Target, CRM domain-containing protein: MIKQANIQLGKNGITENFIKTLQDHFKNHGSVRISVLKSAGHDKSKVKEYTNEIIDKLGKRYTAKAIGFVIVIKKWRKNVR

Starting antibody Fv, numbered sequentially along each chain: VH: QVQLVQSGAEVKKPGASVKVSCKASGYTFTNVRMHWVRQAPGQGLEWMGRIAIGMDYTKYAPRLQDRVTMTRDTSTSTVYMELSSLRSEDTAVYYCARGEEYYPNSLAYWGQGTTVTVSS VL: DVVMTQSPLSLPVTLGQPASISCKSSQSLLKVDGTIALNWFQQRPGQSPRRLIYEASNRASGVPDRFSGSGSGTDFTLKISRVEAEDVGVYYCMQNVGTISTFGQGTRLEIK

The two are predicted to dock like this:
Amino acid sequence: MIKQANIQLGKNGITENFIKTLQDHFKNHGSVRISVLKSAGHDKSKVKEYTNEIIDKLGKRYTAKAIGFVIVIKKWRKNVR
Amino acid sequence: QVQLVQSGAEVKKPGASVKVSCKASGYTFTNVRMHWVRQAPGQGLEWMGRIAIGMDYTKYAPRLQDRVTMTRDTSTSTVYMELSSLRSEDTAVYYCARGEEYYPNSLAYWGQGTTVTVSS
Amino acid sequence: DVVMTQSPLSLPVTLGQPASISCKSSQSLLKVDGTIALNWFQQRPGQSPRRLIYEASNRASGVPDRFSGSGSGTDFTLKISRVEAEDVGVYYCMQNVGTISTFGQGTRLEIK
């Protein structure tokens, strides 16, 4: 069973390197938990913005849910989104 | 059938603002994104931005982000695009276009367009 | 920004003959999930744009099968196997690989 990976989203936001890091984690994990740091704009509207930006860049085989200042992303074998 | 009906033509002076509406019918209004695209006379298409209808989340083209605002009213199934500090170069037909649930940024449905003329 | 470059910009075609339109992007349109973020639109004279192709090669509902899209990476092509009079108009490619979309300049198709 692949465990959940944990990463942080900092002041640079959703960069190309951040997306590559997510992609790399999904090689060995079915889900990734992202902690949105204060330096990344720590409010709920910004967390929603990050969530939508990530999904736009990952594509339709990924789902994301924001809970407080945490974004949980799951990879699916089928298109679920 | 999905239908997008836009407000009527507008004539504005430089420095004014314009607010164009796009009313949607024939589907559940939530969980989709509405985009705005404009076309100056004789020119190509320019993407202006989008709004995620379910959560009032927006993304704008960098060139326009200081002047454009997109909002929605879920009770009337209507999205609005407001462009401020109008210039003659903003004379264009303004289209709303909607994505699909699994293709939110792939402009599947288009409104009829709204002509905005900016002249002295 | 991702720059989309179309060629040709003007395409006169004899009725019944094939037509081919090229679109090049300044960066890859391949998304993380393996899908390709390229769309084609048709705008007939005096009308709103209409989506023809999404994900580079998927025909939208109601689009005749004489239209096909292909390509990957940065190079994409829209083909019309047999041009009909109703195909007159301007054709645009559009990328949606990230959060900002951009269009090509358009290709005007005319019957000669």

All structures and binding outcomes here were predicted by a model, not measured in an assay.

## Step 1: light Val97→Tyr

With light Val97→Tyr, the modelled complex seemed more loosely bound than the starting design. In CDR-L3, valine had only grazed target Asp56 and Lys57. The ring may have been too bulky there, but the variant gave no reliable pose to check.

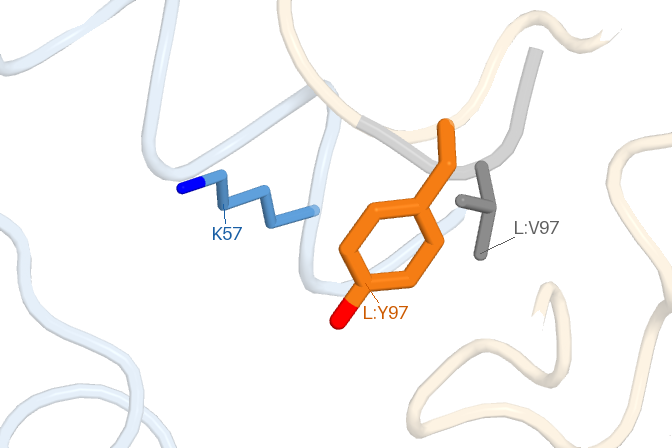
Light Val97→Tyr near target Lys57, with the old side chain gray, the new one orange and target residues blue. Dashes in these pictures mark polar contacts in a single prediction; a bond that most other predictions lack is treated as absent in the text.

## Step 2: heavy Arg33→Ser

According to the model, heavy Arg33→Ser decreased binding. The CDR-H1 arginine had hydrogen-bonded to target Asn52 and formed a salt bridge with target Asp56. The variant could not be placed confidently, but serine was probably too short to span these helix residues.

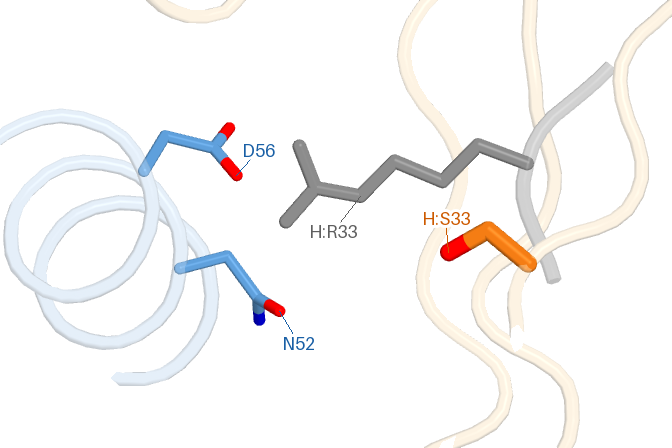
Heavy Arg33→Ser with target Asn52 and Asp56.

## Step 3: light Val97→Lys

Swapping in light Val97→Lys gave a weaker predicted binder, so the starting design remained the incumbent. Valine's marginal contacts gave way to an uncertain pose. With tyrosine also unfavorable, this site perhaps had little room for longer side chains.

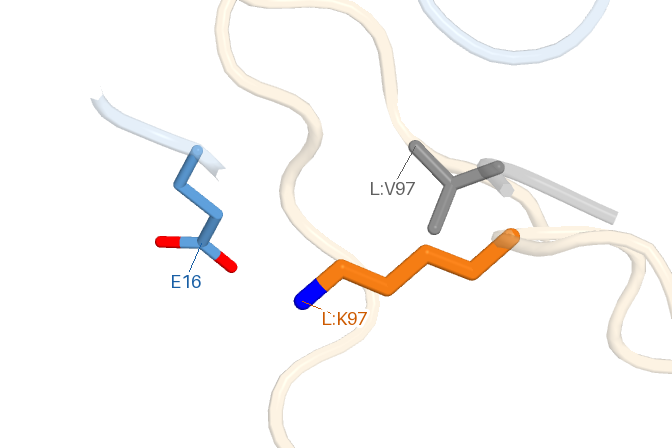
Light Val97→Lys with target Glu16.

## Step 4: heavy Pro104→Ser

For heavy Pro104→Ser, the predicted outcome was a large gain of affinity, and the variant became the incumbent. The CDR-H3 proline had made no lasting contact, whereas serine rested against target Arg81.

Nearby, heavy Tyr102 gained packing with target Thr63, and heavy Tyr103 moved from target Lys60 to Ile55, while heavy Met55 lost target Lys48. Removing proline's backbone constraint may have let the loop seat its aromatic rings better.

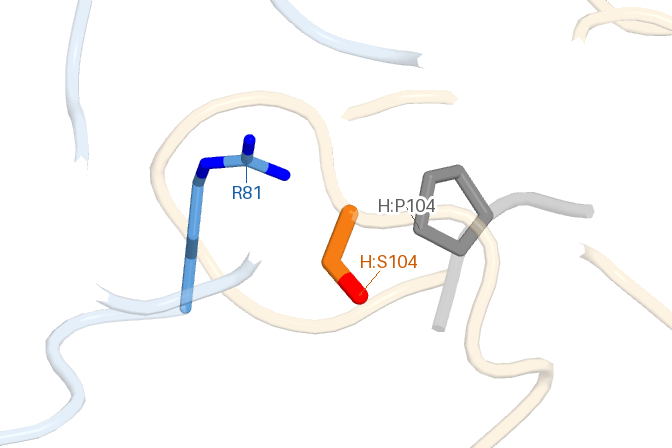
Heavy Pro104→Ser with target Arg81.

## Step 5: heavy Ala52→Tyr, light Asn96→Asp

With heavy Ala52→Tyr and light Asn96→Asp, the binder was predicted to grip the target far worse. The CDR-H2 alanine had brushed target Asn52, and the CDR-L3 asparagine had lacked a consistent partner. No dependable pose emerged, and neither substitution could be blamed alone.

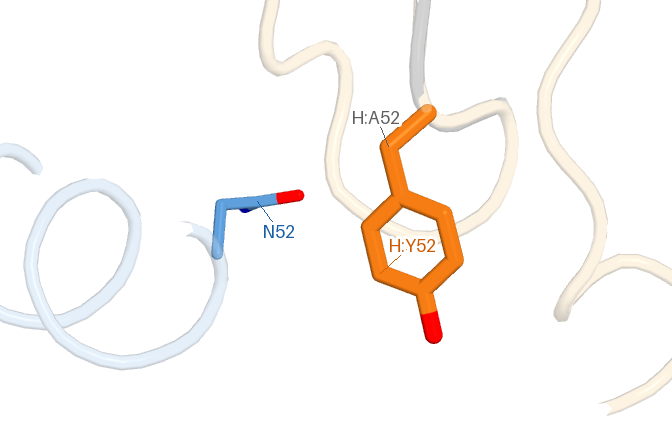
Heavy Ala52→Tyr, laid onto the earlier design's pose, with target Asn52.

## Step 6: heavy Arg33→Gly, light Val97→Thr

Applied together, heavy Arg33→Gly and light Val97→Thr were predicted to be strongly detrimental to binding. The pose was unresolved, but glycine had no side chain to replace arginine's bonds to target Asn52 and Asp56. Making light Val97 polar, at the edge of target Asp56, may also have contributed.

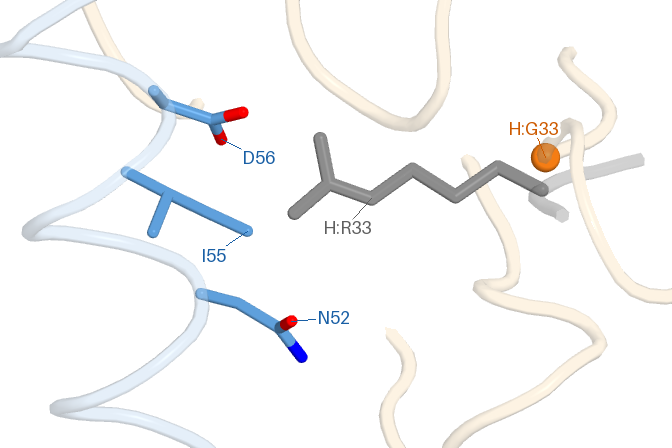
Heavy Arg33→Gly with target Asn52, Ile55 and Asp56.

## Step 7: heavy Glu101→His

With heavy Glu101→His, the computed complex appeared less tightly bound. The CDR-H3 glutamate had skimmed target Val80 and Arg81, while histidine skimmed target Lys60 instead. Heavy Tyr102 lost its packing against target Val80, and light Thr99 traded its hydrogen bond to target Asp56 for packing. A negative charge plausibly suited this basic neighborhood better.

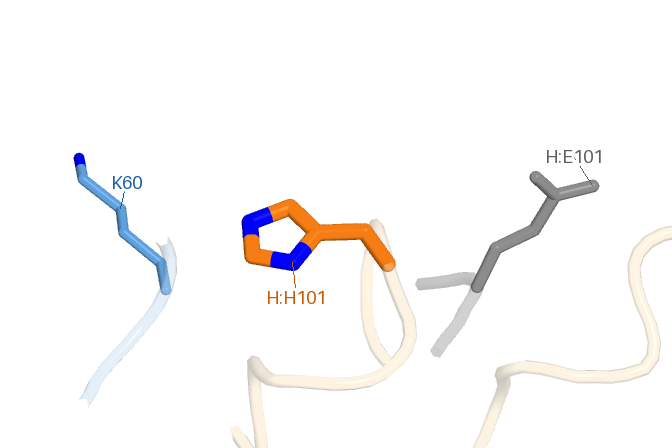
Heavy Glu101→His with target Lys60.

## Step 8: heavy Arg33→Tyr, light Asn96→Tyr

According to the model, heavy Arg33→Tyr with light Asn96→Tyr increased binding, and both were carried forward. Heavy Tyr33 gave up the salt bridge but hydrogen-bonded to target Asn52 and Asp56 and packed against the former. Light Tyr96, like the asparagine, made no persistent contact.

Heavy Tyr102 gained packing with target Ile55 and a hydrogen bond to the backbone of target Ala64, while heavy Asn105 lost its bond to target Asp56. The contacts pointed toward heavy Tyr33, but this step could not separate the substitutions.

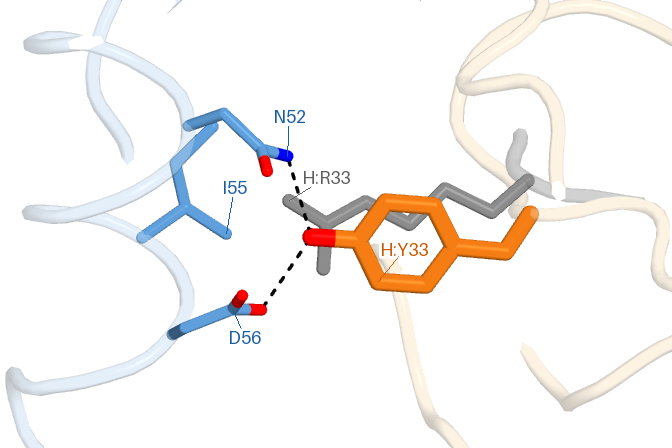
Heavy Arg33→Tyr with target Asn52, Ile55 and Asp56.

## Step 9: heavy Tyr33→His

Swapping in heavy Tyr33→His left a much weaker predicted binder. Histidine kept the hydrogen bond to target Asn52 but lost the packing there and the bond to target Asp56. Heavy Tyr102 also let go of target Ile55 and Ala64. The smaller ring apparently lacked tyrosine's reach, and heavy Asn105 regaining its bond did not compensate.

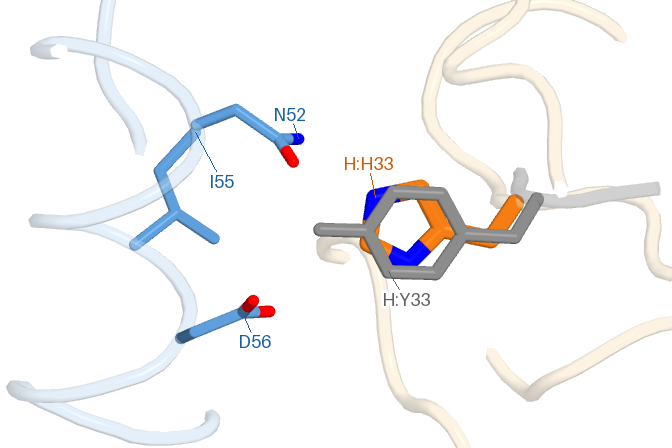
Heavy Tyr33→His with target Asn52, Ile55 and Asp56.

## Step 10: heavy Tyr102→Glu

For heavy Tyr102→Glu, the prediction was a large loss of affinity. The CDR-H3 tyrosine had lain against target Ile55, Thr63 and Val80 and bonded to the backbone of target Ala64. The variant had no trustworthy pose, but a carboxylate was probably a poor match for this largely nonpolar patch.

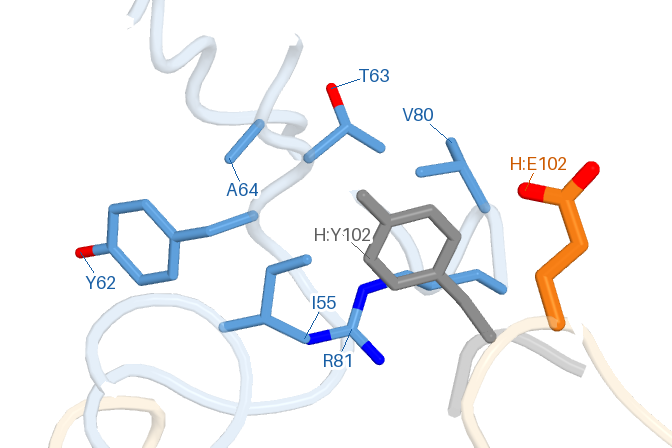
Heavy Tyr102→Glu with target Ile55, Thr63, Ala64 and Val80.

## Step 11: heavy Ala52→Asp

With heavy Ala52→Asp, the binder gripped the target better in the model and became the incumbent. Where alanine had scarcely reached target Asn52, aspartate packed against it and formed a hydrogen bond, as suits a short acceptor facing an amide.

Heavy Arg50, Met55 and Tyr57 gave up contacts with that asparagine. Meanwhile, heavy Lys59 gained a salt bridge to target Glu49 and light Thr99 met target Glu53, so part of the benefit may have been indirect.

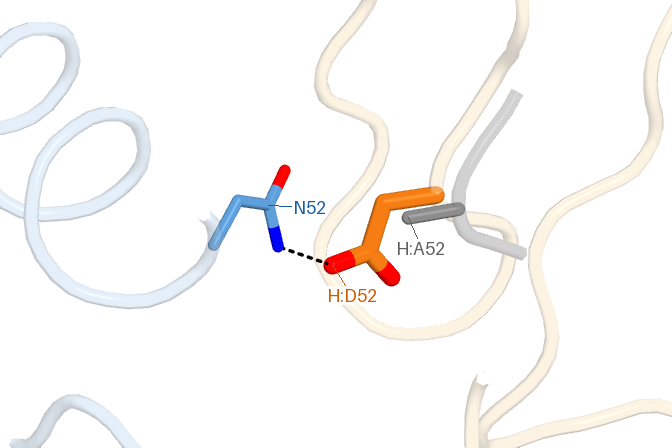
Heavy Ala52→Asp with target Asn52.

## Step 12: heavy Tyr103→Phe

Applied to the incumbent, heavy Tyr103→Phe was predicted to be very harmful to binding. Both CDR-H3 rings packed against target Ile55, and no other contact changed. The hydroxyl seemed to matter, but the contacts did not explain why.

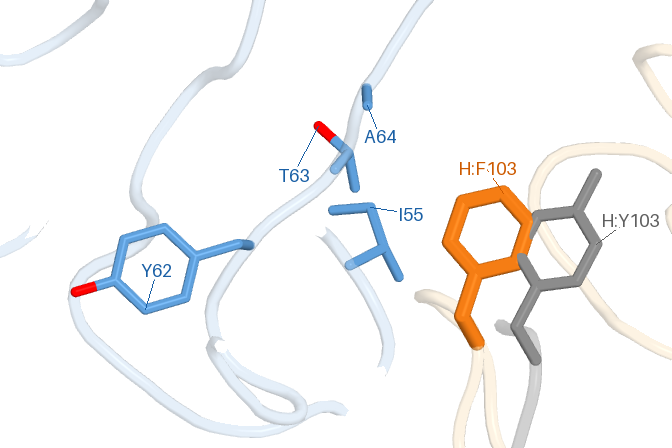
Heavy Tyr103→Phe with target Ile55, Tyr62, Thr63 and Ala64.

## Step 13: heavy Tyr33→Arg

With heavy Tyr33→Arg, the modelled complex seemed far more loosely bound. Tyrosine had packed against target Asn52 and Asp56 and hydrogen-bonded to the latter, whereas arginine yielded no convincing pose. Because light Tyr96 stayed in place, this reversal isolated the value of heavy Tyr33, at least in a design carrying heavy Asp52.

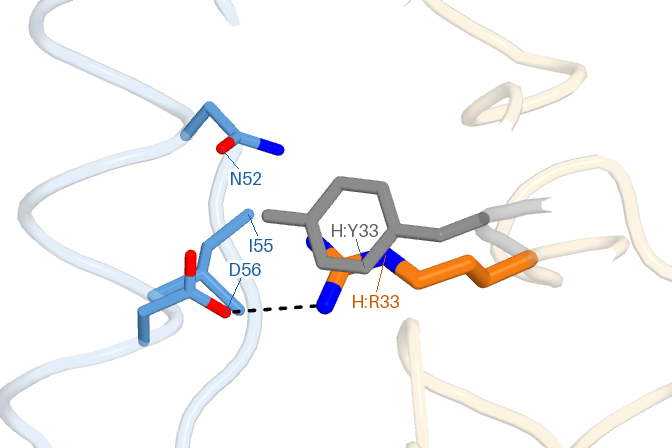
Heavy Tyr33→Arg with target Asn52, Ile55 and Asp56.

## Step 14: heavy Tyr102→Leu

According to the model, heavy Tyr102→Leu sharply decreased binding. Leucine still touched target Thr63 and Val80 but lost target Arg81 and the backbone bond to target Ala64. The salt bridge from heavy Lys59 to target Glu49 also disappeared. Hydrophobic bulk alone seemed insufficient without tyrosine's ring and hydroxyl.

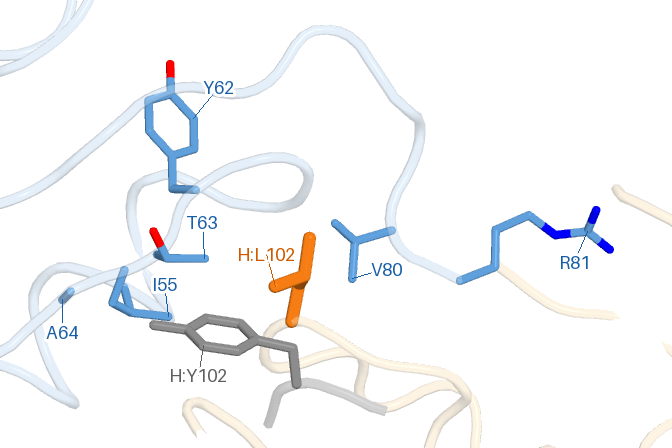
Heavy Tyr102→Leu with target Thr63, Ala64, Val80 and Arg81.

## Step 15: heavy Tyr33→Arg, heavy Ser104→Pro

Swapping in heavy Tyr33→Arg and heavy Ser104→Pro produced a far weaker predicted binder. Arginine recovered its salt bridge to target Asp56 but lacked tyrosine's packing, and proline lost serine's faint touch on target Arg81. Heavy Tyr102 left target Thr63 and heavy Tyr103 returned to target Lys60, partly undoing the shift of step 4. The result agreed with the earlier single substitutions, though each one's share here was unknown.

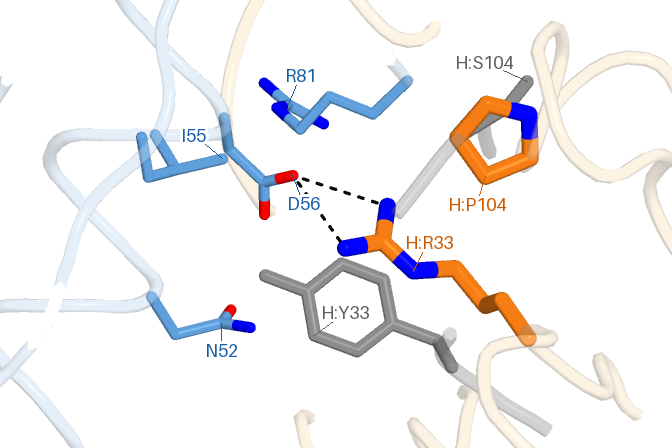
Heavy Tyr33→Arg and Ser104→Pro with target Asn52, Ile55, Asp56 and Arg81.

## Step 16: light Lys31→Arg

For light Lys31→Arg, the computed outcome was a large loss of affinity. The CDR-L1 lysine had hydrogen-bonded to the backbone of target Asp56, while arginine only grazed target Asp56 and Gly59. Heavy Tyr102 also lost target Val80. Since the charge was unchanged, the broader guanidinium group probably fitted the site poorly.

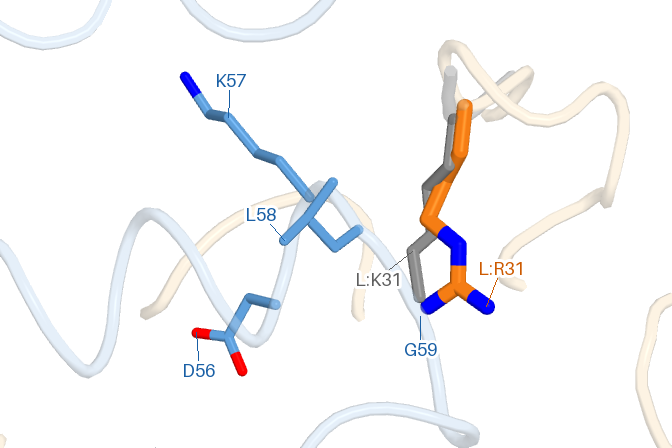
Light Lys31→Arg with target Asp56, Lys57, Leu58 and Gly59.

## Final design and target preferences

The best design came from step 11 and was predicted to bind far better than the start. It carried heavy Arg33→Tyr, Ala52→Asp and Pro104→Ser, plus light Asn96→Tyr.

Final sequence: VH: QVQLVQSGAEVKKPGASVKVSCKASGYTFTNVYMHWVRQAPGQGLEWMGRIDIGMDYTKYAPRLQDRVTMTRDTSTSTVYMELSSLRSEDTAVYYCARGEEYYSNSLAYWGQGTTVTVSS VL: DVVMTQSPLSLPVTLGQPASISCKSSQSLLKVDGTIALNWFQQRPGQSPRRLIYEASNRASGVPDRFSGSGSGTDFTLKISRVEAEDVGVYYCMQYVGTISTFGQGTRLEIK

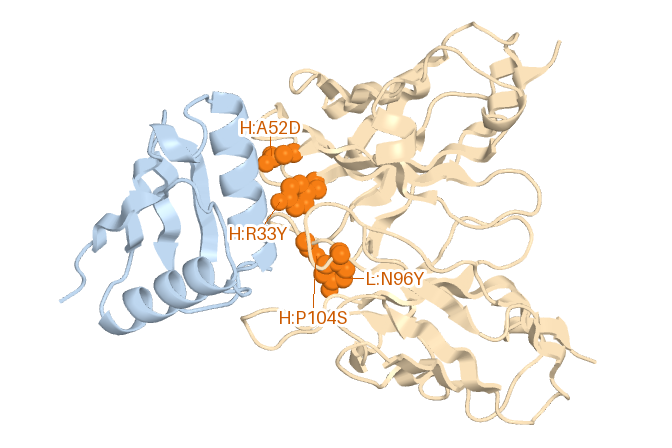
The final complex, with the target pale blue, the binder pale orange and side chains that differ from the start as orange spheres.

Along the target helix bearing Asn52 and Asp56, the predictions favored tyrosine at heavy 33 for packing and hydrogen bonding, a short acceptor such as aspartate at heavy 52, and lysine at light 31 to reach the backbone. Heavy Arg50, heavy Lys59 and light Glu55 supplied salt bridges to target Asp56, Glu49 and Lys60 respectively, but were never varied.

Against target Ile55, Thr63, Ala64, Val80 and Arg81, they favored tyrosines at heavy 102 and 103, supported by glutamate at heavy 101 and serine at heavy 104. The contribution of light Tyr96 was never isolated.

The predictions disfavored proline at heavy 104, smaller residues or arginine at heavy 33, and long side chains at light 97. They also argued against seemingly conservative replacements, namely phenylalanine at heavy 103 and arginine at light 31.